The target is a Nudix hydrolase domain-containing protein from Bacillales.

Target sequence: MQNPFHHLARGIFIKDNKVLLAQARGYTNTFLPGGHIEFGESAKDALKREIEEELGINCTVGSFLGVVEHKWEKNGVLHCEINQVFEVKSDEFHSNSNPKSIESHLEFFWCNGSDLDDNNLQPYPFRTLIKNYLNGKKDVWWESSLSIEIDDSNRS

Starting minibinder sequence: EYELRKKVFSVLTEYYDVLDKAEEAEEEGSEIAKYYRKRLQELSQEIQELVEEFEKEYGYDPIDYQ

Modelled complex:
């Protein structure tokens, strides 16, 4: 029995110095738009596809921001993931209101960097990286939770 | 893998669409709310079956937003 390994592409949309977060209905954590990179698919193509599936919009996948590794445990099973992260833009956001999801189980909203902890953004290493990015730091992202022990914050 | 994951999300999307209709019908006092609630039970069962199939084949829950 193999432990799950997730290969993911994540997008950073910025508007008015806020970042776009996603949340599934019924959950208290948030995450970045995007999802699984399919076998044989480039990370940029996967991100563009996931954005179209989730938001129904065309986007431009821009600069590669970096990588975030994460682990979490569910029902005694260790999960590991690697996130390739890109800045994304779209001309199809028509107002300062939250974008409407075309997948009804998802909601999207613009979040201040100062509210990322309160909105339980996961993986949690994104929170500091995004705050720094919004404040003008352009360093390539590299963070990992793999050397940190599993505790209540990443067990379910 | 992708096709089954898309199927799960399709049914999940329908579930929440129907949930919104059921809640609206209940606010209006309409008897059609009972139809929507029965449909929700059917969709919930289908989601459970698809998620179980996905976990068996691919080793993770496709709708677990951890």
């Amino acid at each position: 029995m193999q432990n799950p390994f997730h290969h993911l592409a994540r997008g950073i949309f910025i508007k008015d110095n806020k970042v776009l977060l996603a949340q599934a209905r019924g959950y208290t954590n948030t995450f970045l738009p995007g999802g699984h990179i399919e076998f044989g698919e480039s990370a940029k193509d996967a991100l563009k596809r996931e954005i179209e599936e989730e938001l129904g919009i065309n986007c431009t996948v821009g600069s590669f921001l970096g990588v975030v590794e994460h682990k979490w445990e569910k029902n005694g099973v260790l999960h590991c993931e690697i996130n390739q992260v890109f800045e994304v833009k779209s001309d199809e956001f028509h107002s300062n209101s939250n974008p409407k999801s075309i997948e009804s189980h998802l909601e999207f909203f613009w979040c201040n960097g100062s509210d990322l902890d309160d909105n339980n953004l996961q993986p949690y290493p994104f929170r500091t990286l995004i705050k720094n990015y919004l404040n003008g730091k352009k360093d390539v992202w590299w963070e990992s939770s793999l050397s940190i022990e599993i505790d209540d914050s990443n067990r379910s | 893998e992708y096709e089954l994951r898309k199927k799960v999300f399709s049914v999940l999307t329908e579930y929440y669409d129907v949930l919104d209709k059921a809640e609206e019908a209940e606010e209006e006092g309409s008897e059609i709310a009972k139809y929507y609630r029965k449909r929700l039970q059917e969709l919930s069962q289908e989601i459970q079956e698809l998620v179980e199939e996905f976990e068996k084949e691919y080793g993770y829950d496709p709708i677990d937003y951890q």

Nothing here is measured in a laboratory: both the structures and the effect of each mutation are computed predictions.

Trial 1 makes Q66F at the binder's C-terminus. The starting design, which serves as the first reference, has no reliable placement on the target, so Gln66 has no known partner. The variant ranks lower and is not kept. Its placement is just as uncertain, leaving no contacts to explain the drop.

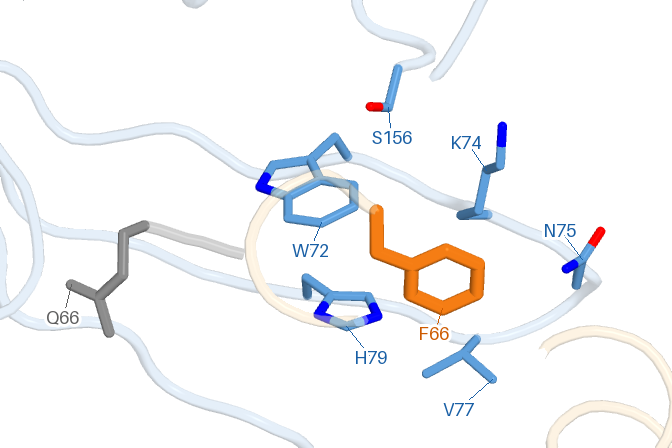
Q66F near target Trp72, Lys74 and Ser156, with the old side chain in gray, the new one in orange and target residues in blue. Throughout, dashed lines are the polar contacts of just the one model drawn; some don't hold up in repeat predictions, and the text doesn't count them.

Trial 2 makes Y2F, removing a hydroxyl at the start of the binder's first helix. Tyr2 likewise has no dependable contacts. The rank is essentially unchanged, and the reference stays. With neither version settling on the target, the comparison says little about the hydroxyl.

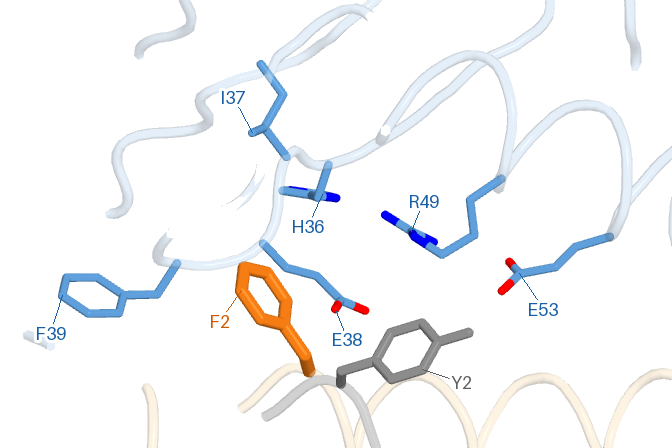
Y2F near target Glu38, Arg49 and Glu53.

In trial 3, T13S removes a methyl group farther along that helix, where Thr13 has no assignable partner. Predicted binding is stronger, and this variant becomes the reference. The binder now adopts a defined position, with Ser13 hydrogen-bonded to the backbone of target Ser104. Threonine also has a hydroxyl, so the likely advantage is that the smaller, unbranched serine can approach this target loop more easily.

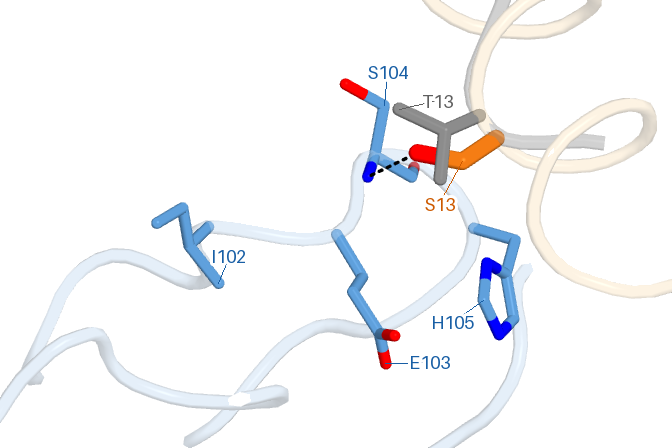
T13S beside target Glu103, Ser104 and His105.

Trial 4 applies Q66F to the new reference, in which Gln66 rests against Trp72 on a target strand. The variant ranks far lower and is discarded. The model can no longer place it with confidence. Although an aromatic ring might seem a natural partner for tryptophan, both tests of this mutation suggest that the site suits a flexible, polar amide better.

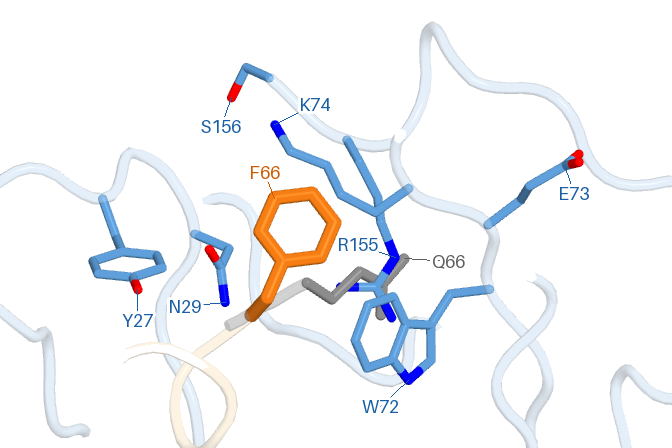
Q66F with target Trp72, Lys74 and Ser156.

Trial 5 returns to Y2F. Binder Tyr2 now lies against target Glu38 and Arg49 and hydrogen-bonds to Glu53. The mutation is predicted to destabilize the complex severely, so Tyr2 stays. No reliable binding mode remains. Phenylalanine lacks the hydroxyl for that hydrogen bond, which may be an important link to the target's acidic helix in this design.

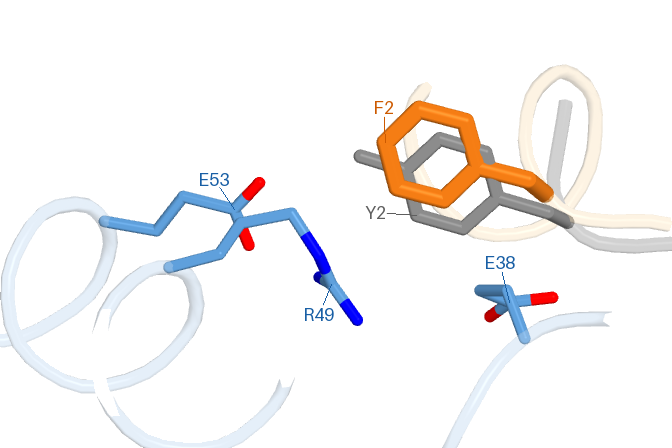
Y2F with target Glu38, Arg49 and Glu53.

Trial 6 combines R5W and D20N in the first helix. Binder Arg5 touches target His36 and forms a salt bridge with Glu38, while binder Asp20 forms one with target Arg25. Predicted binding is much weaker, and the pair is dropped. The variant has no well-defined position. Each mutation removes a charge that complements the target, a plausible cause, though their shares of the loss cannot be separated.

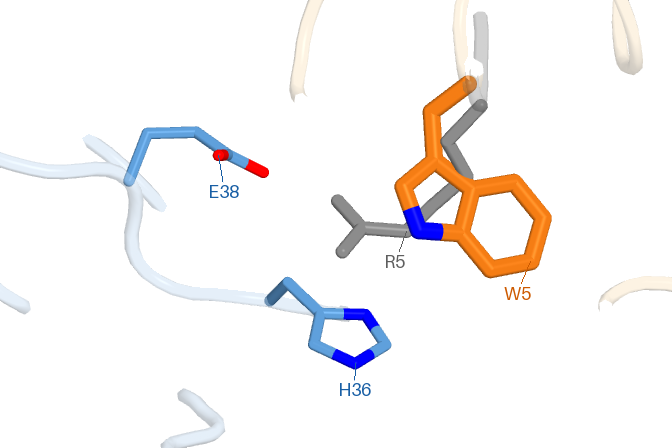
R5W, modelled on the reference's position, with target His36 and Glu38.

Trial 7 pairs L12Y with D17N in the same helix. Binder Leu12 leans on target His105, and Asp17 hydrogen-bonds to target Ser104. The variant ranks about level with the reference and does not replace it. Tyr12 keeps the contact with His105, whereas Asn17 only grazes Ser104. Elsewhere, binder Ser13 settles against Ser104, and Gln66 gains a contact with target Phe31 and a hydrogen bond to His105. Small gains and losses may cancel.

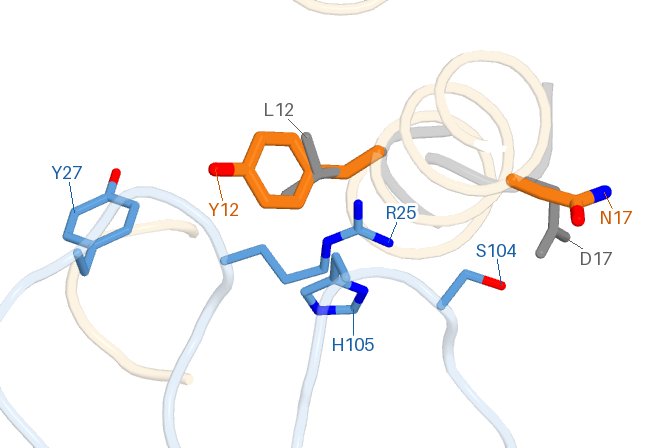
L12Y and D17N with target Arg25, Tyr27, Ser104 and His105.

Trial 8 makes Y65H in the binder's C-terminal loop, where Tyr65 nestles against target Ala24, Tyr27 and Phe31. The rank falls sharply, and Tyr65 is retained. With histidine, the binder cannot be placed reliably. Its smaller, more polar ring probably fills this largely hydrophobic, aromatic site less well.

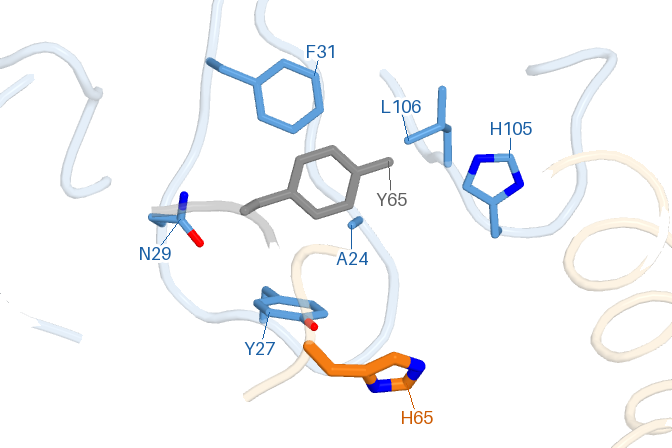
Y65H, modelled on the reference's position, with target Ala24, Tyr27 and Phe31.

Trial 9 introduces S13H and G59F. Binder Ser13 holds the hydrogen bond to the backbone of target Ser104, and Gly59, in the loop leading to the binder's C-terminus, just brushes target Met1. Together the mutations are predicted to destabilize the complex greatly, and neither is kept. The arrangement of the two chains becomes uncertain. Histidine may crowd a site where even threonine fares worse than serine, or phenylalanine may distort the loop.

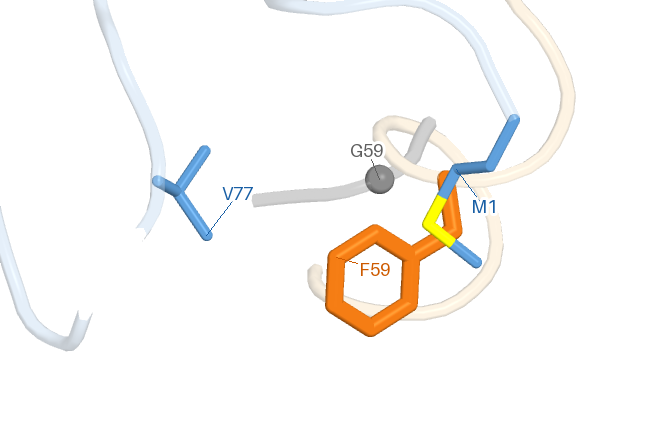
G59F, modelled on the reference's position, with target Met1 and Val77.

Trial 10 makes G59V alone, replacing the same glycine at the edge of target Met1. Predicted binding is far weaker, so the reference holds. Again no dependable placement emerges, and the loss of so slight a contact hardly explains it. Glycine allows backbone angles that valine and phenylalanine disfavor, and the loop may need those angles to present the binder's tail to the target.

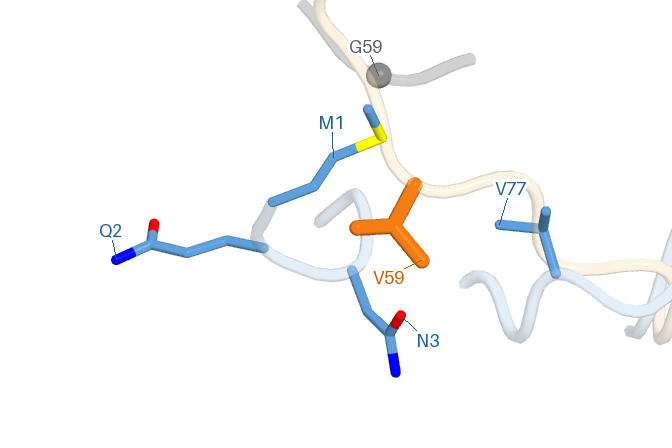
G59V, modelled on the reference's position, with target Met1, Gln2 and Asn3.

Trial 11 combines Y2F with F9R in the first helix. Binder Tyr2 contacts target Glu38, Arg49 and Glu53, and Phe9 lies against target His105. The variant ranks far higher and becomes the reference, carrying both mutations forward. Arg9 forms salt bridges with Glu50, Glu53 and Glu54 on the target's helix and with Glu103 on a loop, while Phe2 keeps only the contact with Arg49. Binder Glu1 now hydrogen-bonds to the backbone of target Phe39 and sits against Glu38 despite their like charges. Binder Arg5 leaves target His36, and Tyr60 leaves target His6.

This variant differs from that of trial 5 only by F9R, which points to the arginine as the source of the gain. Its positive guanidinium group suits a cluster of carboxylates, and it may make the tyrosine's bond to Glu53 dispensable. Whether Phe2 itself helps is unknown.

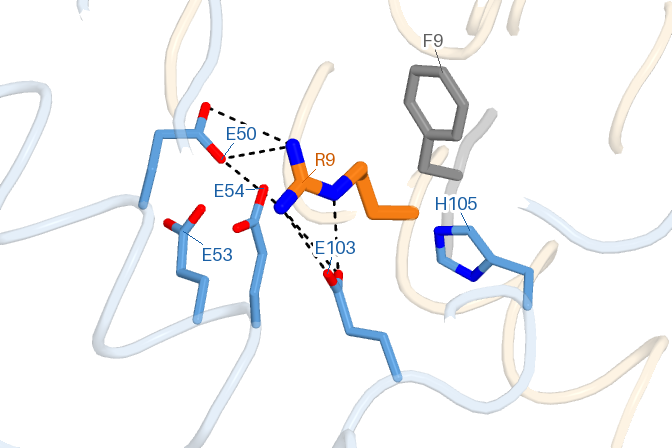
F9R with target Glu50, Glu53, Glu54, Glu103 and His105.

Trial 12 makes Y60A in the binder's C-terminal loop, where Tyr60 rests on His36 of a target strand. Predicted binding weakens greatly, and the mutation is not adopted. The binder shifts, with Ala60 touching target Pro4. Binder Phe2 and Arg5 move onto His36, Phe2 also meets Glu38, and Glu1 loses its contacts with target Glu38 and Phe39. The tyrosine ring seems to act as a brace that a methyl group cannot replace.

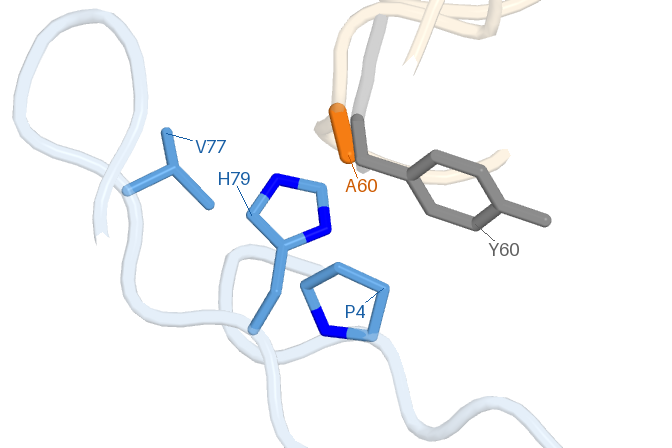
Y60A with target Pro4, Val77 and His79, the old binder overlaid on the new position.

Trial 13 joins Y16W in the first helix with Y65I in the tail. Binder Tyr16 lies against target Arg25, Ser104 and His105. Tyr65 contacts target Ala24, Tyr27, Phe31, His105 and Leu106, and hydrogen-bonds to His105 and, through backbone, to Asn29. The pair ranks much lower and is set aside. No trustworthy placement survives. Isoleucine lacks both the ring and the hydroxyl of tyrosine, and tryptophan may be too bulky at position 16, but either or both could be responsible.

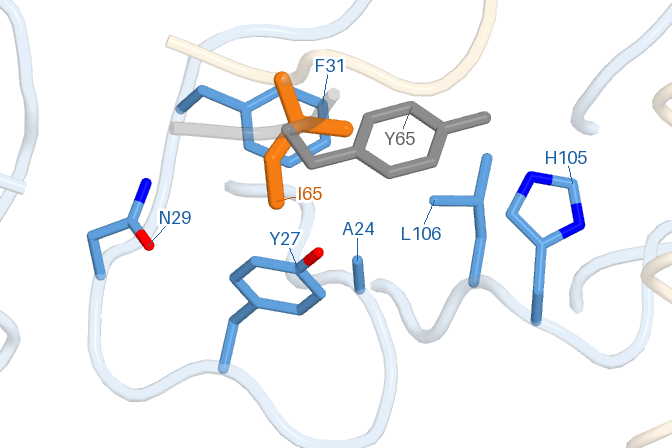
Y65I with target Ala24, Tyr27, Asn29, Phe31, His105 and Leu106.

Trial 14 makes R9F and Y15W in the first helix. Binder Arg9 bridges the target's glutamate cluster, whereas Tyr15 has no persistent target contact. The combination is predicted to destabilize the complex markedly, and the reference is unchanged. Phe9 returns to target His105, and Trp15 finds no steady partner. The binder shifts: Glu1 loses its contacts, Phe2 meets target Glu38, Arg5 meets His36, and Tyr16 hydrogen-bonds to the backbone of Arg25. The lost salt bridges are the likelier cause, though an indirect effect of Trp15 is possible.

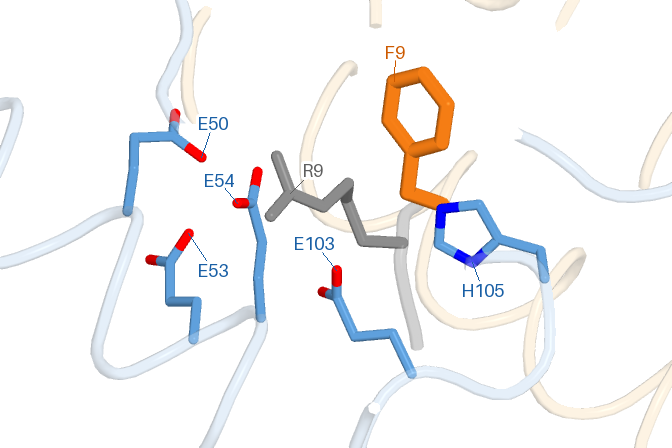
R9F with target Glu50, Glu53, Glu54, Glu103 and His105.

Trial 15 makes R9Y alone, replacing the arginine that engages target Glu50, Glu53, Glu54 and Glu103. Predicted binding drops steeply, and Arg9 stays. The binder's position is no longer well defined. Tyrosine can donate a hydrogen bond, but like phenylalanine it is neutral, which suggests that this site calls for a positive charge.

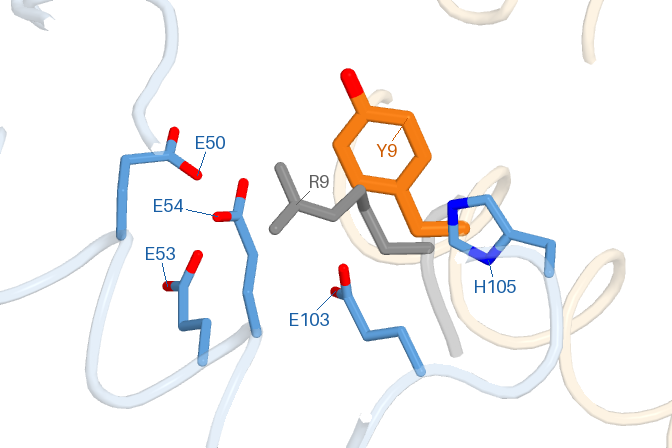
R9Y with target Glu50, Glu53, Glu54, Glu103 and His105.

Trial 16 makes R5Y, one helical turn from Arg9. Binder Arg5 forms salt bridges with target Glu38 and Glu53, while lying close to the like-charged Arg49. The variant ranks far lower and is not kept. Tyr5 lies against target His36 instead. Binder Lys6 takes up a salt bridge with Glu38, Phe2 also touches Glu38, and Tyr60 reaches target Pro4, but Glu1 loses its contacts. The lysine apparently cannot make up for an arginine that spans both glutamates, a reading consistent with the earlier variant containing R5W.

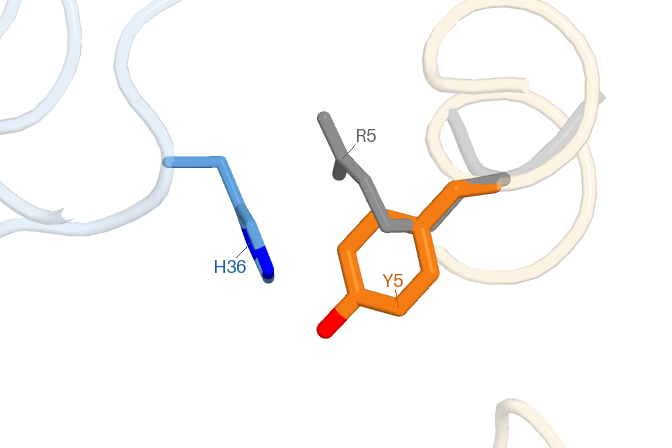
R5Y with target His36, the old binder overlaid on the new position.

The best design overall is that of trial 11, carrying Y2F, F9R and T13S. It ranks far above the start, and its interface is predicted with confidence.

Final sequence: EFELRKKVRSVLSEYYDVLDKAEEAEEEGSEIAKYYRKRLQELSQEIQELVEEFEKEYGYDPIDYQ

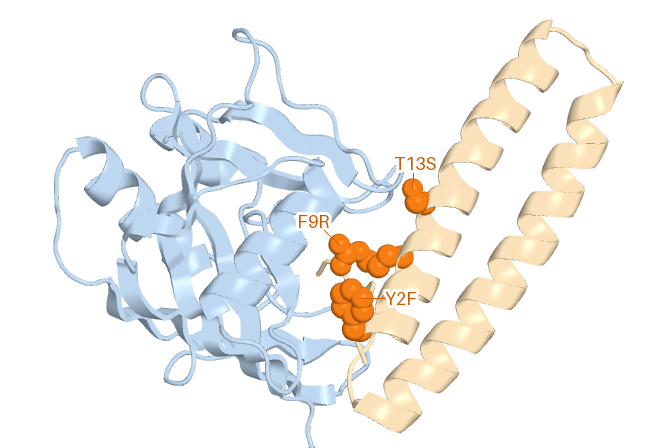
The final complex, with the target in pale blue, the binder in pale orange and the side chains that differ from the start as orange spheres.

The predictions favor a binder that brings positive charge to this target's acidic surface. Arginine at binder position 9 meets target Glu50, Glu53, Glu54 and Glu103, and arginine at position 5 spans Glu38 and Glu53. Farther along the helix, a small serine at position 13 reaches the backbone of target Ser104. Binder Leu12, Tyr16 and Asp17 also contact the Ser104–His105 loop, and Asp20 pairs with target Arg25, although none of these four is tested alone.

In the binder's tail, the predictions favor glycine at position 59, tyrosine at 60 against target His36, tyrosine at 65 among Ala24, Tyr27 and Phe31, and glutamine at 66 beside Trp72. Binder Asp64 adds an untested salt bridge to target Lys74. The changes to avoid are aromatic replacements for either arginine, extra bulk at position 13 or 59, smaller side chains in place of the tail's tyrosines, and phenylalanine at the C-terminus. Position 2 depends on context: phenylalanine there is costly in the Ser13 design that lacks Arg9, yet is accommodated when Arg9 is present.